# Side-chain choices in a minibinder against a phage tail chaperone-like protein

The target was a phage tail assembly chaperone-like domain-containing protein from Thalassomonas actiniarum, possibly a single domain of it.

Target sequence: MAFLSEILQEEINPDLIKLQCENFEQVRICREPLLAEADCLINKALDIGADTAEYRTYRQALRDITSVYNDAKTVIWPSKPM

Starting minibinder, 71 residues: SSSRERDEKAMYLVLKAMKKIERMKKASKEEVKKFIDEVLEVVKEMGVSENVYSLAKNMLEYVLKKKEKKS

Predicted complex (target, then binder):
């Protein structure tokens, strides 16, 4: 219980995915958690009246991966905004 | 839940586990390896596809190797 709950407190770092995906099924599987976290970050920013523009740009870059790349092994994941 | 949904949930856990490993600055190589084994056991129990299990293992091992080079 504490093991999983402690892991789940972490923020995802997309830089750690770096060229690990070998096919687009793996790309799509990795993308979904990143999209979920991006949505959460946008919602948190909205709750406190903070700017969302960088997070929305990040989310759109994630959405666009499968149209921008034609080789899963070359995907460079967008960096999460500060 | 669907196979895709299990795969996505497992990958969510794995991506967070990779960050956890980065933050384990005082852990020994053996402690990190034990942590990785525990994460992979959870992933296996979730019933993920072979494609996702293989990716999860590679990602966790990559972070271990990256950590060794930086220390």
């Amino acid at each position: 219980m504490a093991f999983l709950s402690e892991i789940l407190q972490e923020e995802i770092n997309p830089d750690l995915i770096k060229l690990q995906c070998e096919n687009f099924e793996q790309v799509r599987i990795c993308r979904e958690p990143l999209l979920a976290e991006a949505d959460c970050l946008i919602n948190k920013a909205l709750d406190i009246g903070a700017d969302t523009a960088e997070y929305r740009t990040y989310r759109q870059a994630l959405r666009d991966i499968t149209s921008v790349y034609n080789d899963a092994k070359t995907v460079i994941w967008p960096s999460k905004p500060m | 839940s669907s196979s895709r949904e299990r795969d996505e949930k497992a990958m969510y856990l794995v991506l967070k586990a990779m960050k956890k490993i980065e933050r384990m600055k005082k852990a020994s190589k053996e402690e990190v390896k034990k942590f990785i084994d525990e994460v992979l056991e959870v992933v296996k129990e979730m019933g993920v596809s072979e494609n996702v299990y293989s990716l999860a293992k590679n990602m966790l091992e990559y972070v271990l190797k990256k950590k060794e080079k930086k220390s």

The site offered hydrophobic side chains near the target's N terminus (Phe3, Leu4, Ile7, Leu8), in loops (Ile12, Ile17) and on a later helix (Ile29, Cys30, Pro33), interspersed with acidic Glu6, Glu10 and Glu32. The starting binder laid its first helix across this surface, with helices 2 and 3 adding contacts.

Every structure and outcome here was computed, so each verdict reflects a prediction and not a laboratory measurement. Each round mutated the best design so far. Residues belong to the binder unless identified as the target's.

## Round 1: Glu22 to Ala

This helix 1 mutation was predicted to be deleterious and was dropped. Glu22 had rested against target Leu16, whereas alanine kept no steady contact. Met59 also traded target Ile17 and Gln20 for Leu19, so the cost may have extended beyond the shortened side chain.

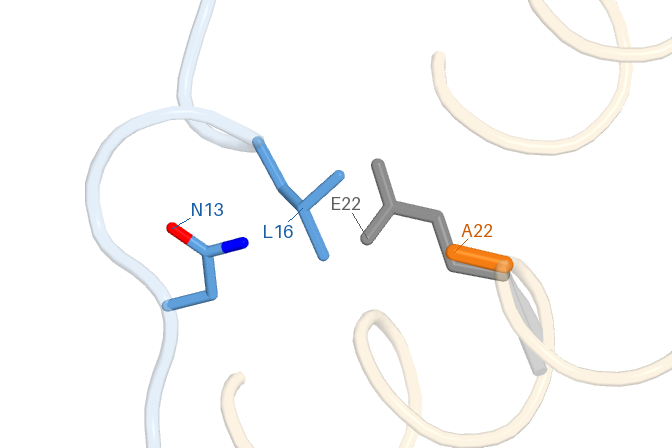
Glu22 to Ala near target Asn13 and Leu16, with the old side chain gray, the new one orange and target residues blue. These views use one predicted model apiece and draw its polar contacts as dashes; the text goes by what most predictions agree on, which may be fewer bonds.

## Round 2: Leu15 to Val

The prediction was strongly deleterious, and leucine stayed. From the middle of helix 1, Leu15 had spanned target Ile12, Ile17 and Pro33; valine no longer reached Pro33. A shorter, beta-branched side chain probably filled this hydrophobic space less well and suited the helix less.

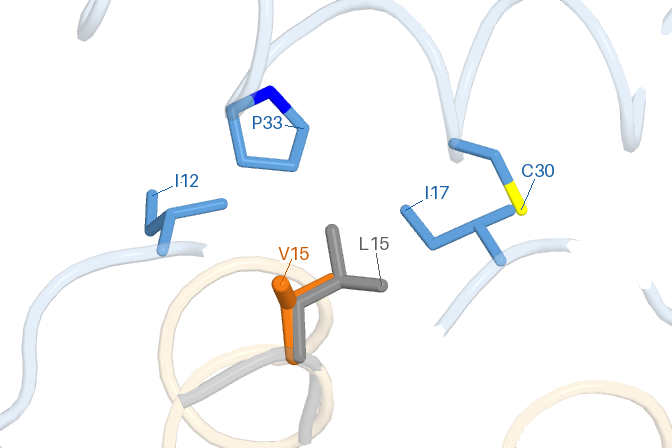
Leu15 to Val among target Ile12, Ile17, Cys30 and Pro33.

## Round 3: Tyr12 to Ala

Removing this helix 1 ring was predicted to be beneficial, and Ala12 was carried forward. Tyrosine had touched target Leu8, Ile12 and Pro33, while alanine kept only Pro33. Although some other contacts were lost, Leu13 now reached target Leu8, Lys16 reached target Ile12, and Glu22 hydrogen-bonded to target Asn13. The bulky ring may have kept its neighbors from settling against the target.

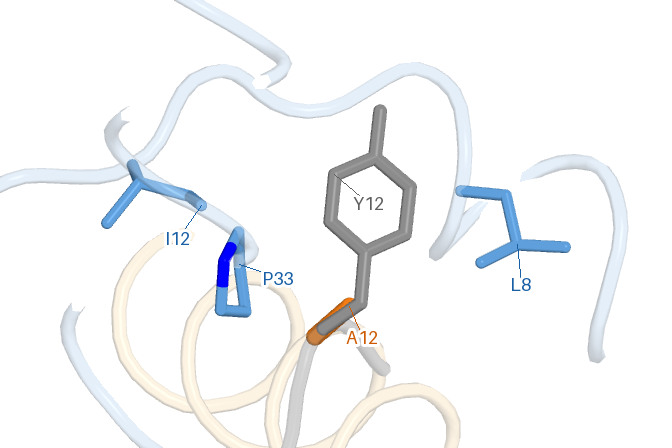
Tyr12 to Ala beside target Leu8, Ile12 and Pro33.

## Round 4: Lys20 to Arg

This exchange was predicted to be neutral and was not kept. Lys20, on helix 1, lay against target Glu10; arginine preserved that contact and added salt bridges to target Glu6 and Glu10. Surface ion pairs compete with water, which may explain the lack of gain.

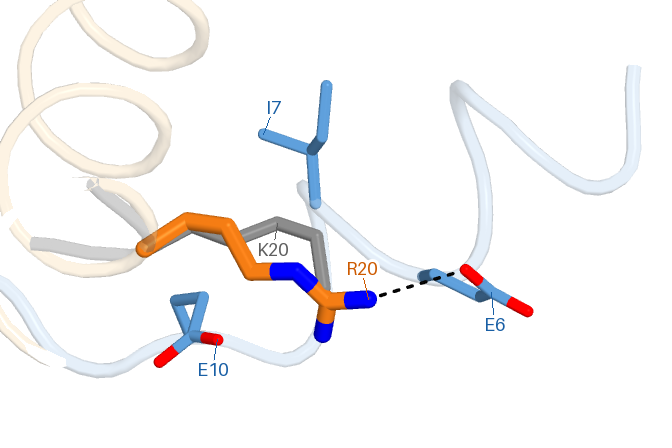
Lys20 to Arg near target Glu6, Ile7 and Glu10.

## Round 5: Lys16 to Tyr, Lys20 to Arg and Val63 to Met

Together these were predicted to be strongly deleterious, and all were discarded. The variant could not be placed reliably on the target. Previously, Lys16 on helix 1 had packed against target Ile7, Leu8, Glu10 and Ile12 and hydrogen-bonded to the target's Leu8 backbone, while Val63 on helix 3 only grazed target Leu16. Since Arg20 alone had been neutral, losing Lys16 was a plausible but unisolated cause.

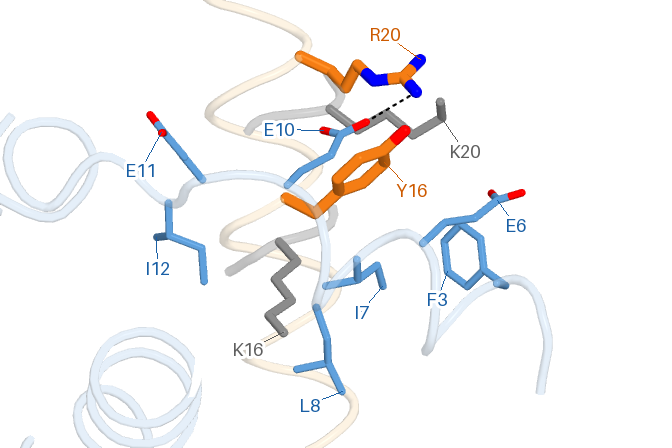
Lys16 to Tyr and Lys20 to Arg near target Glu6, Ile7, Leu8, Glu10 and Ile12.

## Round 6: Lys66 to Asp

Reversing this charge was predicted to be neutral, so lysine remained. Late in helix 3, Lys66 had only brushed target Leu16, and aspartate had no lasting contact. There was apparently little to lose here.

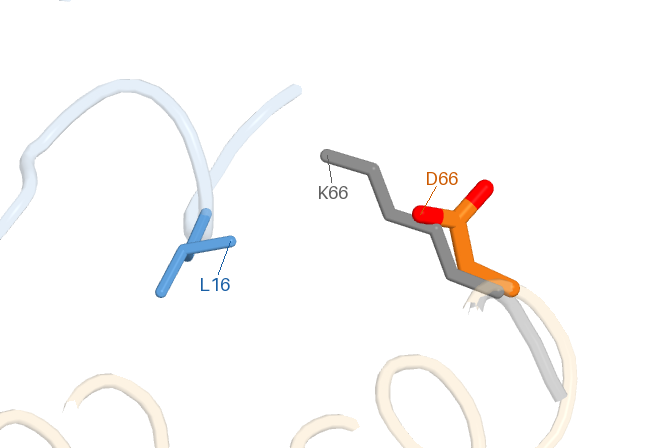
Lys66 to Asp with target Leu16.

## Round 7: Lys16 to His, Met18 to Ile and Val52 to Trp

A strongly deleterious prediction ruled out this set. No trustworthy pose emerged, leaving the new contacts unknown. Met18 on helix 1 had touched target Leu16, and Val52 on helix 3 had touched target Ile29. Replacing Lys16 again coincided with a large loss, although crowding by tryptophan or branching at position 18 could also have contributed.

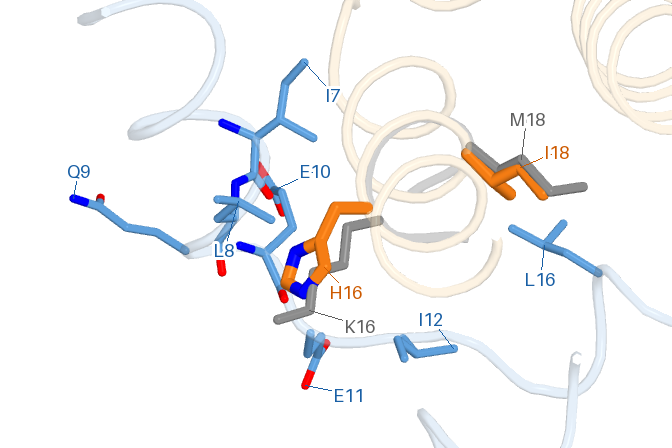
Lys16 to His and Met18 to Ile, laid onto the earlier design's pose, near target Ile7, Leu8, Glu10, Ile12 and Leu16.

## Round 8: Glu8 to Thr

The mutation was predicted to be deleterious and was set aside. Early in helix 1, Glu8 had packed against target Ile29 and Glu32, close to the latter's negative charge. Threonine removed that repulsion and touched target Glu32 and Pro33, while Arg4 gained a salt bridge to target Glu32. Losing the contact with target Ile29 and the bond from Glu22 to target Asn13 may have outweighed these gains in this background.

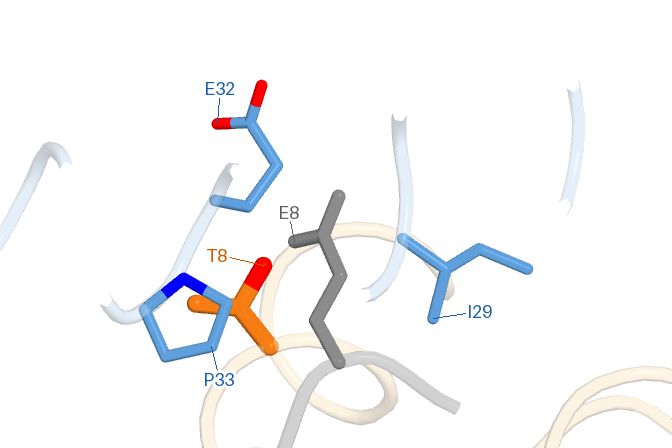
Glu8 to Thr beside target Ile29, Glu32 and Pro33.

## Round 9: Met59 to Gln

Glutamine at this helix 3 position was predicted to be deleterious, and methionine stayed. Met59 had lain against target Ile17 and Gln20; glutamine instead touched target Leu19 and hydrogen-bonded to its backbone. Leu55 and Tyr62 both lost their packing with target Gln20. The new bond probably did not repay the lost nonpolar contact.

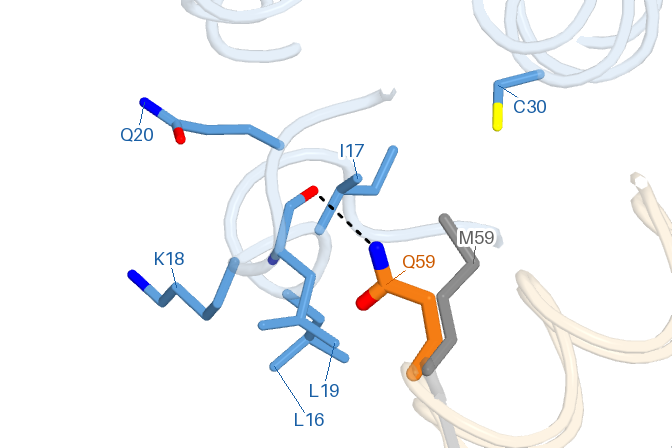
Met59 to Gln near target Ile17, Leu19 and Gln20.

## Round 10: Glu8 to Arg, Met18 to Trp and Glu38 to Phe

This combination, predicted to be strongly deleterious, was rejected. Arg8 turned repulsion with target Glu32 into a salt bridge. However, position 18 moved from target Leu16 to Asn13, position 38 on helix 2 moved from target Phe3 to Ile7, and Glu22 approached the like-charged target Asp15. The new rings may have disturbed the fit, but no mutation could be blamed individually.

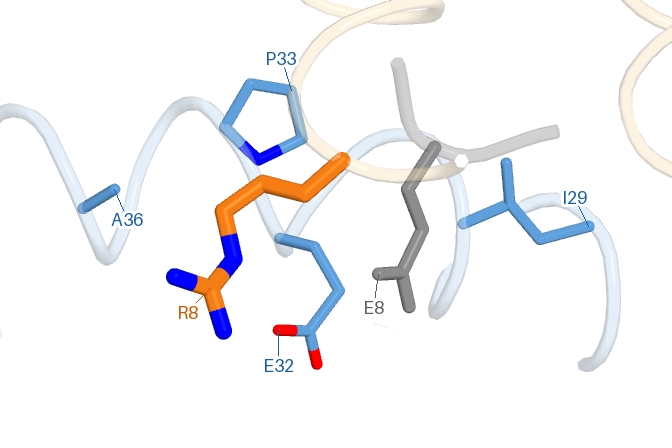
Glu8 to Arg near target Ile29, Glu32, Pro33 and Ala36.

## Round 11: Glu8 to Thr, Lys19 to Gln and Glu45 to Arg

These mutations were predicted to be beneficial, and all three entered the best design so far. The binder shifted on the target. On helix 1, Lys19 had rested against target Glu10 and Glu11; Gln19 hydrogen-bonded to the backbone of target Glu11 and Asn13 and packed against target Leu16 and Ile17. An amide can both donate and accept hydrogen bonds, which suits an exposed loop backbone. Lys16 also regained a bond to the target's Glu10 backbone.

Thr8 again touched target Glu32 and Pro33, and position 45 on helix 2 had no steady contact before or after. Because Thr8 alone had been deleterious, Gln19 was the likeliest contributor, though it was not introduced alone.

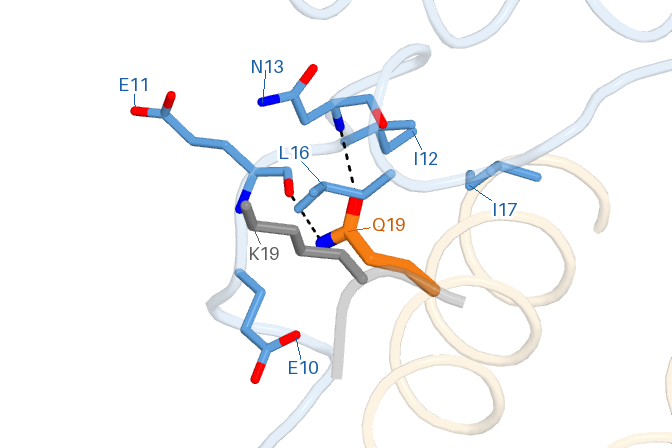
Lys19 to Gln beside target Glu10, Glu11, Asn13, Leu16 and Ile17.

## Round 12: Val39 to Ile

The predicted effect was neutral, and valine was retained. On helix 2, Val39 only skimmed target Leu4, and isoleucine made similarly faint contact with target Leu4 and Ile7. Lys20 and Met24 lost touch with target Phe3, so the extra carbon seemed to add no net packing.

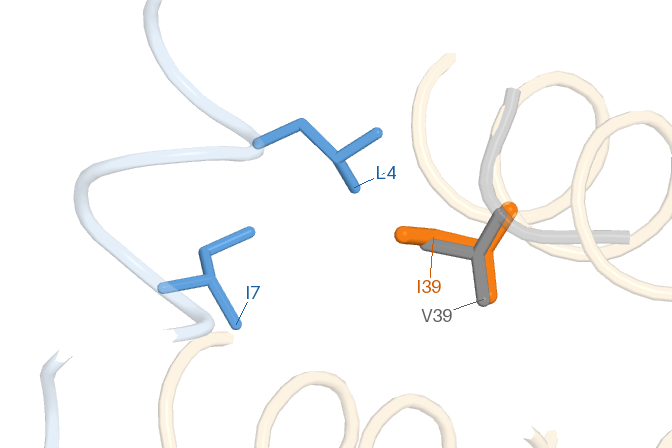
Val39 to Ile near target Leu4 and Ile7.

## Round 13: Tyr62 to Arg

Arginine was predicted to be neutral here and was not adopted. Tyr62 on helix 3 had only glancing contact with target Gln20, whereas arginine hydrogen-bonded to that residue's backbone. Ordering a flexible side chain may have cost about what the bond returned.

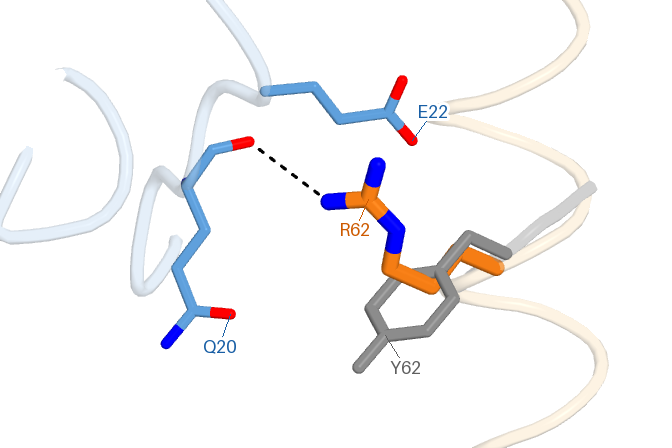
Tyr62 to Arg near target Gln20 and Glu22.

## Round 14: Gln19 to Tyr, Arg23 to Lys and Glu38 to Gln

The set was predicted to be strongly deleterious and went no further. Tyr19 still touched target Leu16 but lacked glutamine's backbone bonds, and Lys16 lost its bond to target Glu10. Lys23 preserved arginine's salt bridge to target Glu10, while position 38 exchanged faint contacts with target Met1 and Leu4 for packing against target Phe3. The contacts pointed toward position 19 without isolating it.

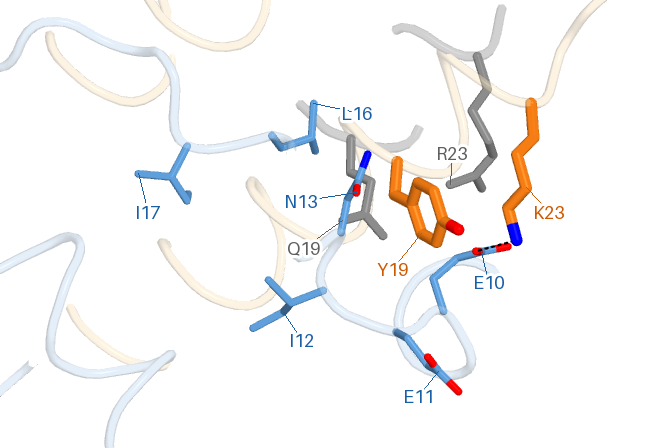
Gln19 to Tyr and Arg23 to Lys near target Glu10, Glu11, Asn13 and Leu16.

## Round 15: Gln19 to Arg

This single mutation was predicted to be deleterious, so glutamine stayed. Arginine lay against target Glu10 and made neither backbone bond to target Glu11 or Asn13. The binder shifted, and Lys16 again lost its bond to target Glu10. This isolated position 19 and suggested that glutamine helped hold the helix in register with the loop.

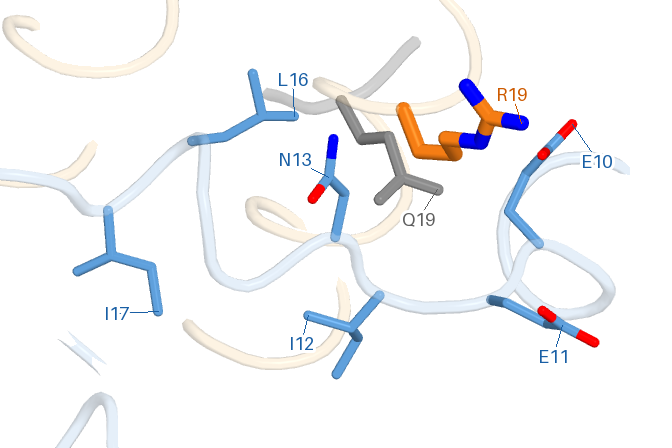
Gln19 to Arg beside target Glu10, Glu11, Asn13 and Ile17.

## Round 16: Thr8 to Ser, Leu15 to Phe and Met59 to Phe

Predicted to be neutral overall, these mutations were not kept. Ser8 loosened contact with target Glu32 and Pro33. Phe15 retained leucine's contacts with target Ile12, Leu19 and Leu34 and added target Ile17, Cys30 and Pro33. Phe59 kept target Cys30 and added target Leu19 and Gln20. The region apparently had room for rings, although gains and losses may have canceled.

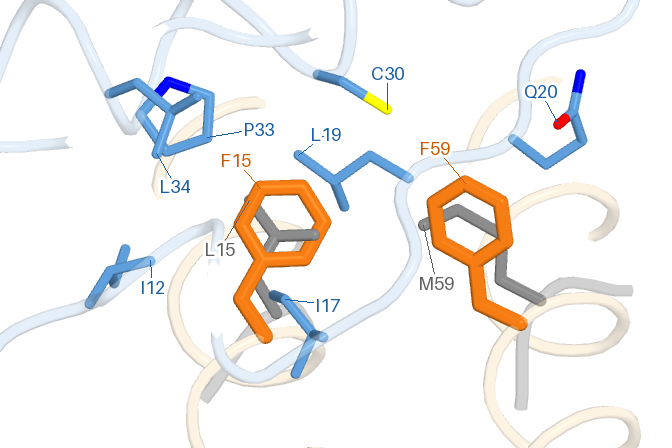
Leu15 to Phe and Met59 to Phe among target Ile12, Leu19, Cys30, Pro33 and Leu34.

## Round 17: Asn51 to Pro

The prediction was neutral, and asparagine remained. Its hydrogen bond to target Glu25 gave way to light contact with target Glu25 and Ile29. That bond probably contributed little, and proline is often tolerated near the start of a helix, as here in helix 3.

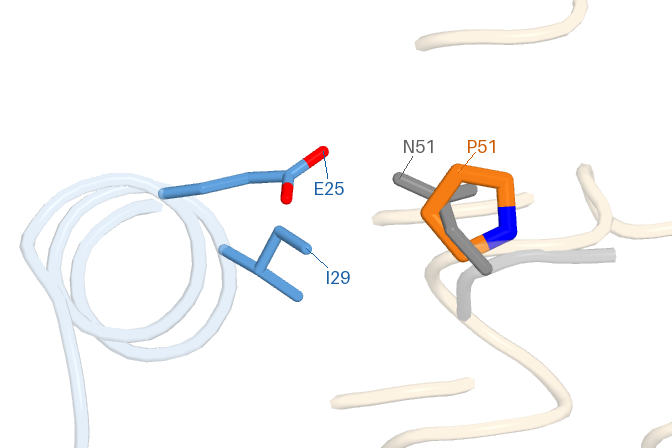
Asn51 to Pro near target Glu25 and Ile29.

## Round 18: Thr8 to Ala, Gln19 to Arg and Lys57 to Glu

This variant was predicted to be deleterious and was dropped. Ala8 kept target Glu32 but lost target Pro33, and position 57 on helix 3 had no steady contact in either form. As in round 15, Arg19 lay against target Glu10 without the backbone bonds, and the pose moved. Losing glutamine could have been enough to explain the result.

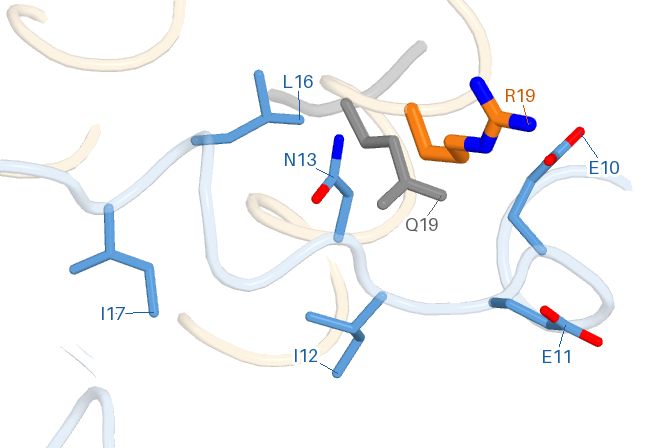
Gln19 to Arg near target Glu10, Glu11, Asn13 and Leu16.

## Round 19: Phe35 to Leu

Leucine was predicted to be neutral, leaving the best design so far unchanged. Phe35 on helix 2 had covered target Phe3 and Leu4; leucine kept only Phe3. Ala17 and Ile21 gained contact with target Phe3 as Met24 lost it, suggesting that neighbors compensated for the smaller side chain.

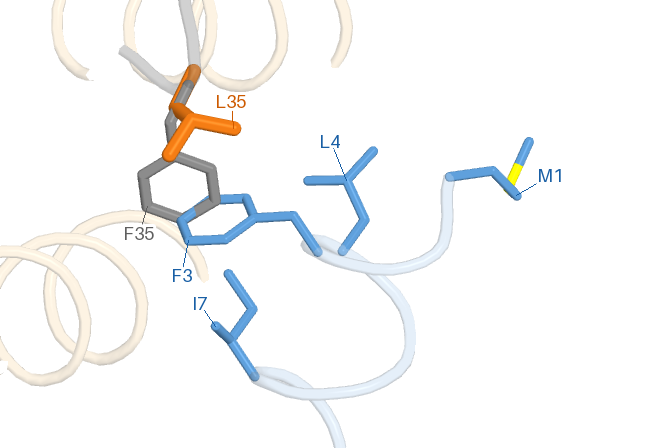
Phe35 to Leu near target Met1, Phe3, Leu4 and Ile7.

## What the predictions favored

The overall best design came from round 11 and carried Glu8 to Thr, Tyr12 to Ala, Lys19 to Gln and Glu45 to Arg. Its interface was modeled with confidence and was predicted to be far better than the starting one.

Final sequence: SSSRERDTKAMALVLKAMQKIERMKKASKEEVKKFIDEVLEVVKRMGVSENVYSLAKNMLEYVLKKKEKKS

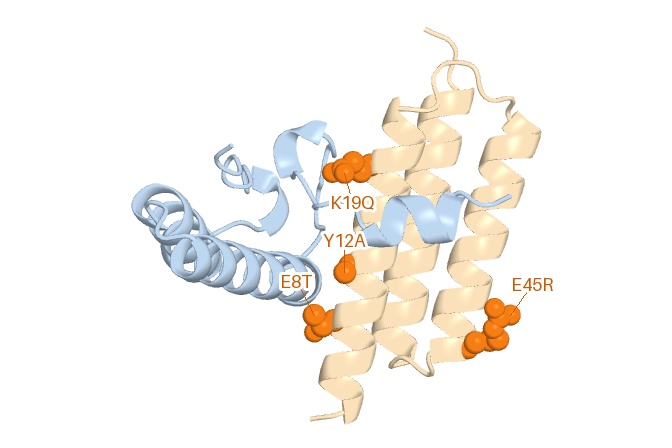
The final complex, with the target pale blue, the binder pale orange and side chains that differ from the start as orange spheres.

The predictions favored a first helix that hydrogen-bonded to the target's backbone, through Lys16 to target Leu8 and Glu10 and through Gln19 to target Glu11 and Asn13. They also favored a small residue at position 12 and a hydrophobic one with at least leucine's reach at 15. Thr8 was favored only alongside other mutations.

Around this center, Met11, Val52, Leu55 and Met59 supplied nonpolar cover for the target helix bearing Ile29 and Cys30, while Leu13, Met24 and Phe35 met the target's N-terminal patch. Arg4, Lys20 and Arg23 paired with target Glu32, Glu6 and Glu10, respectively.

The predictions argued against replacing Gln19, shortening Leu15 and, at least in the earlier pose, trimming Glu22 or making Met59 polar. Replacing Lys16 looked risky too, though it was tried only in combinations. Extra salt bridges or hydrogen bonds at the rim did not by themselves improve predicted binding.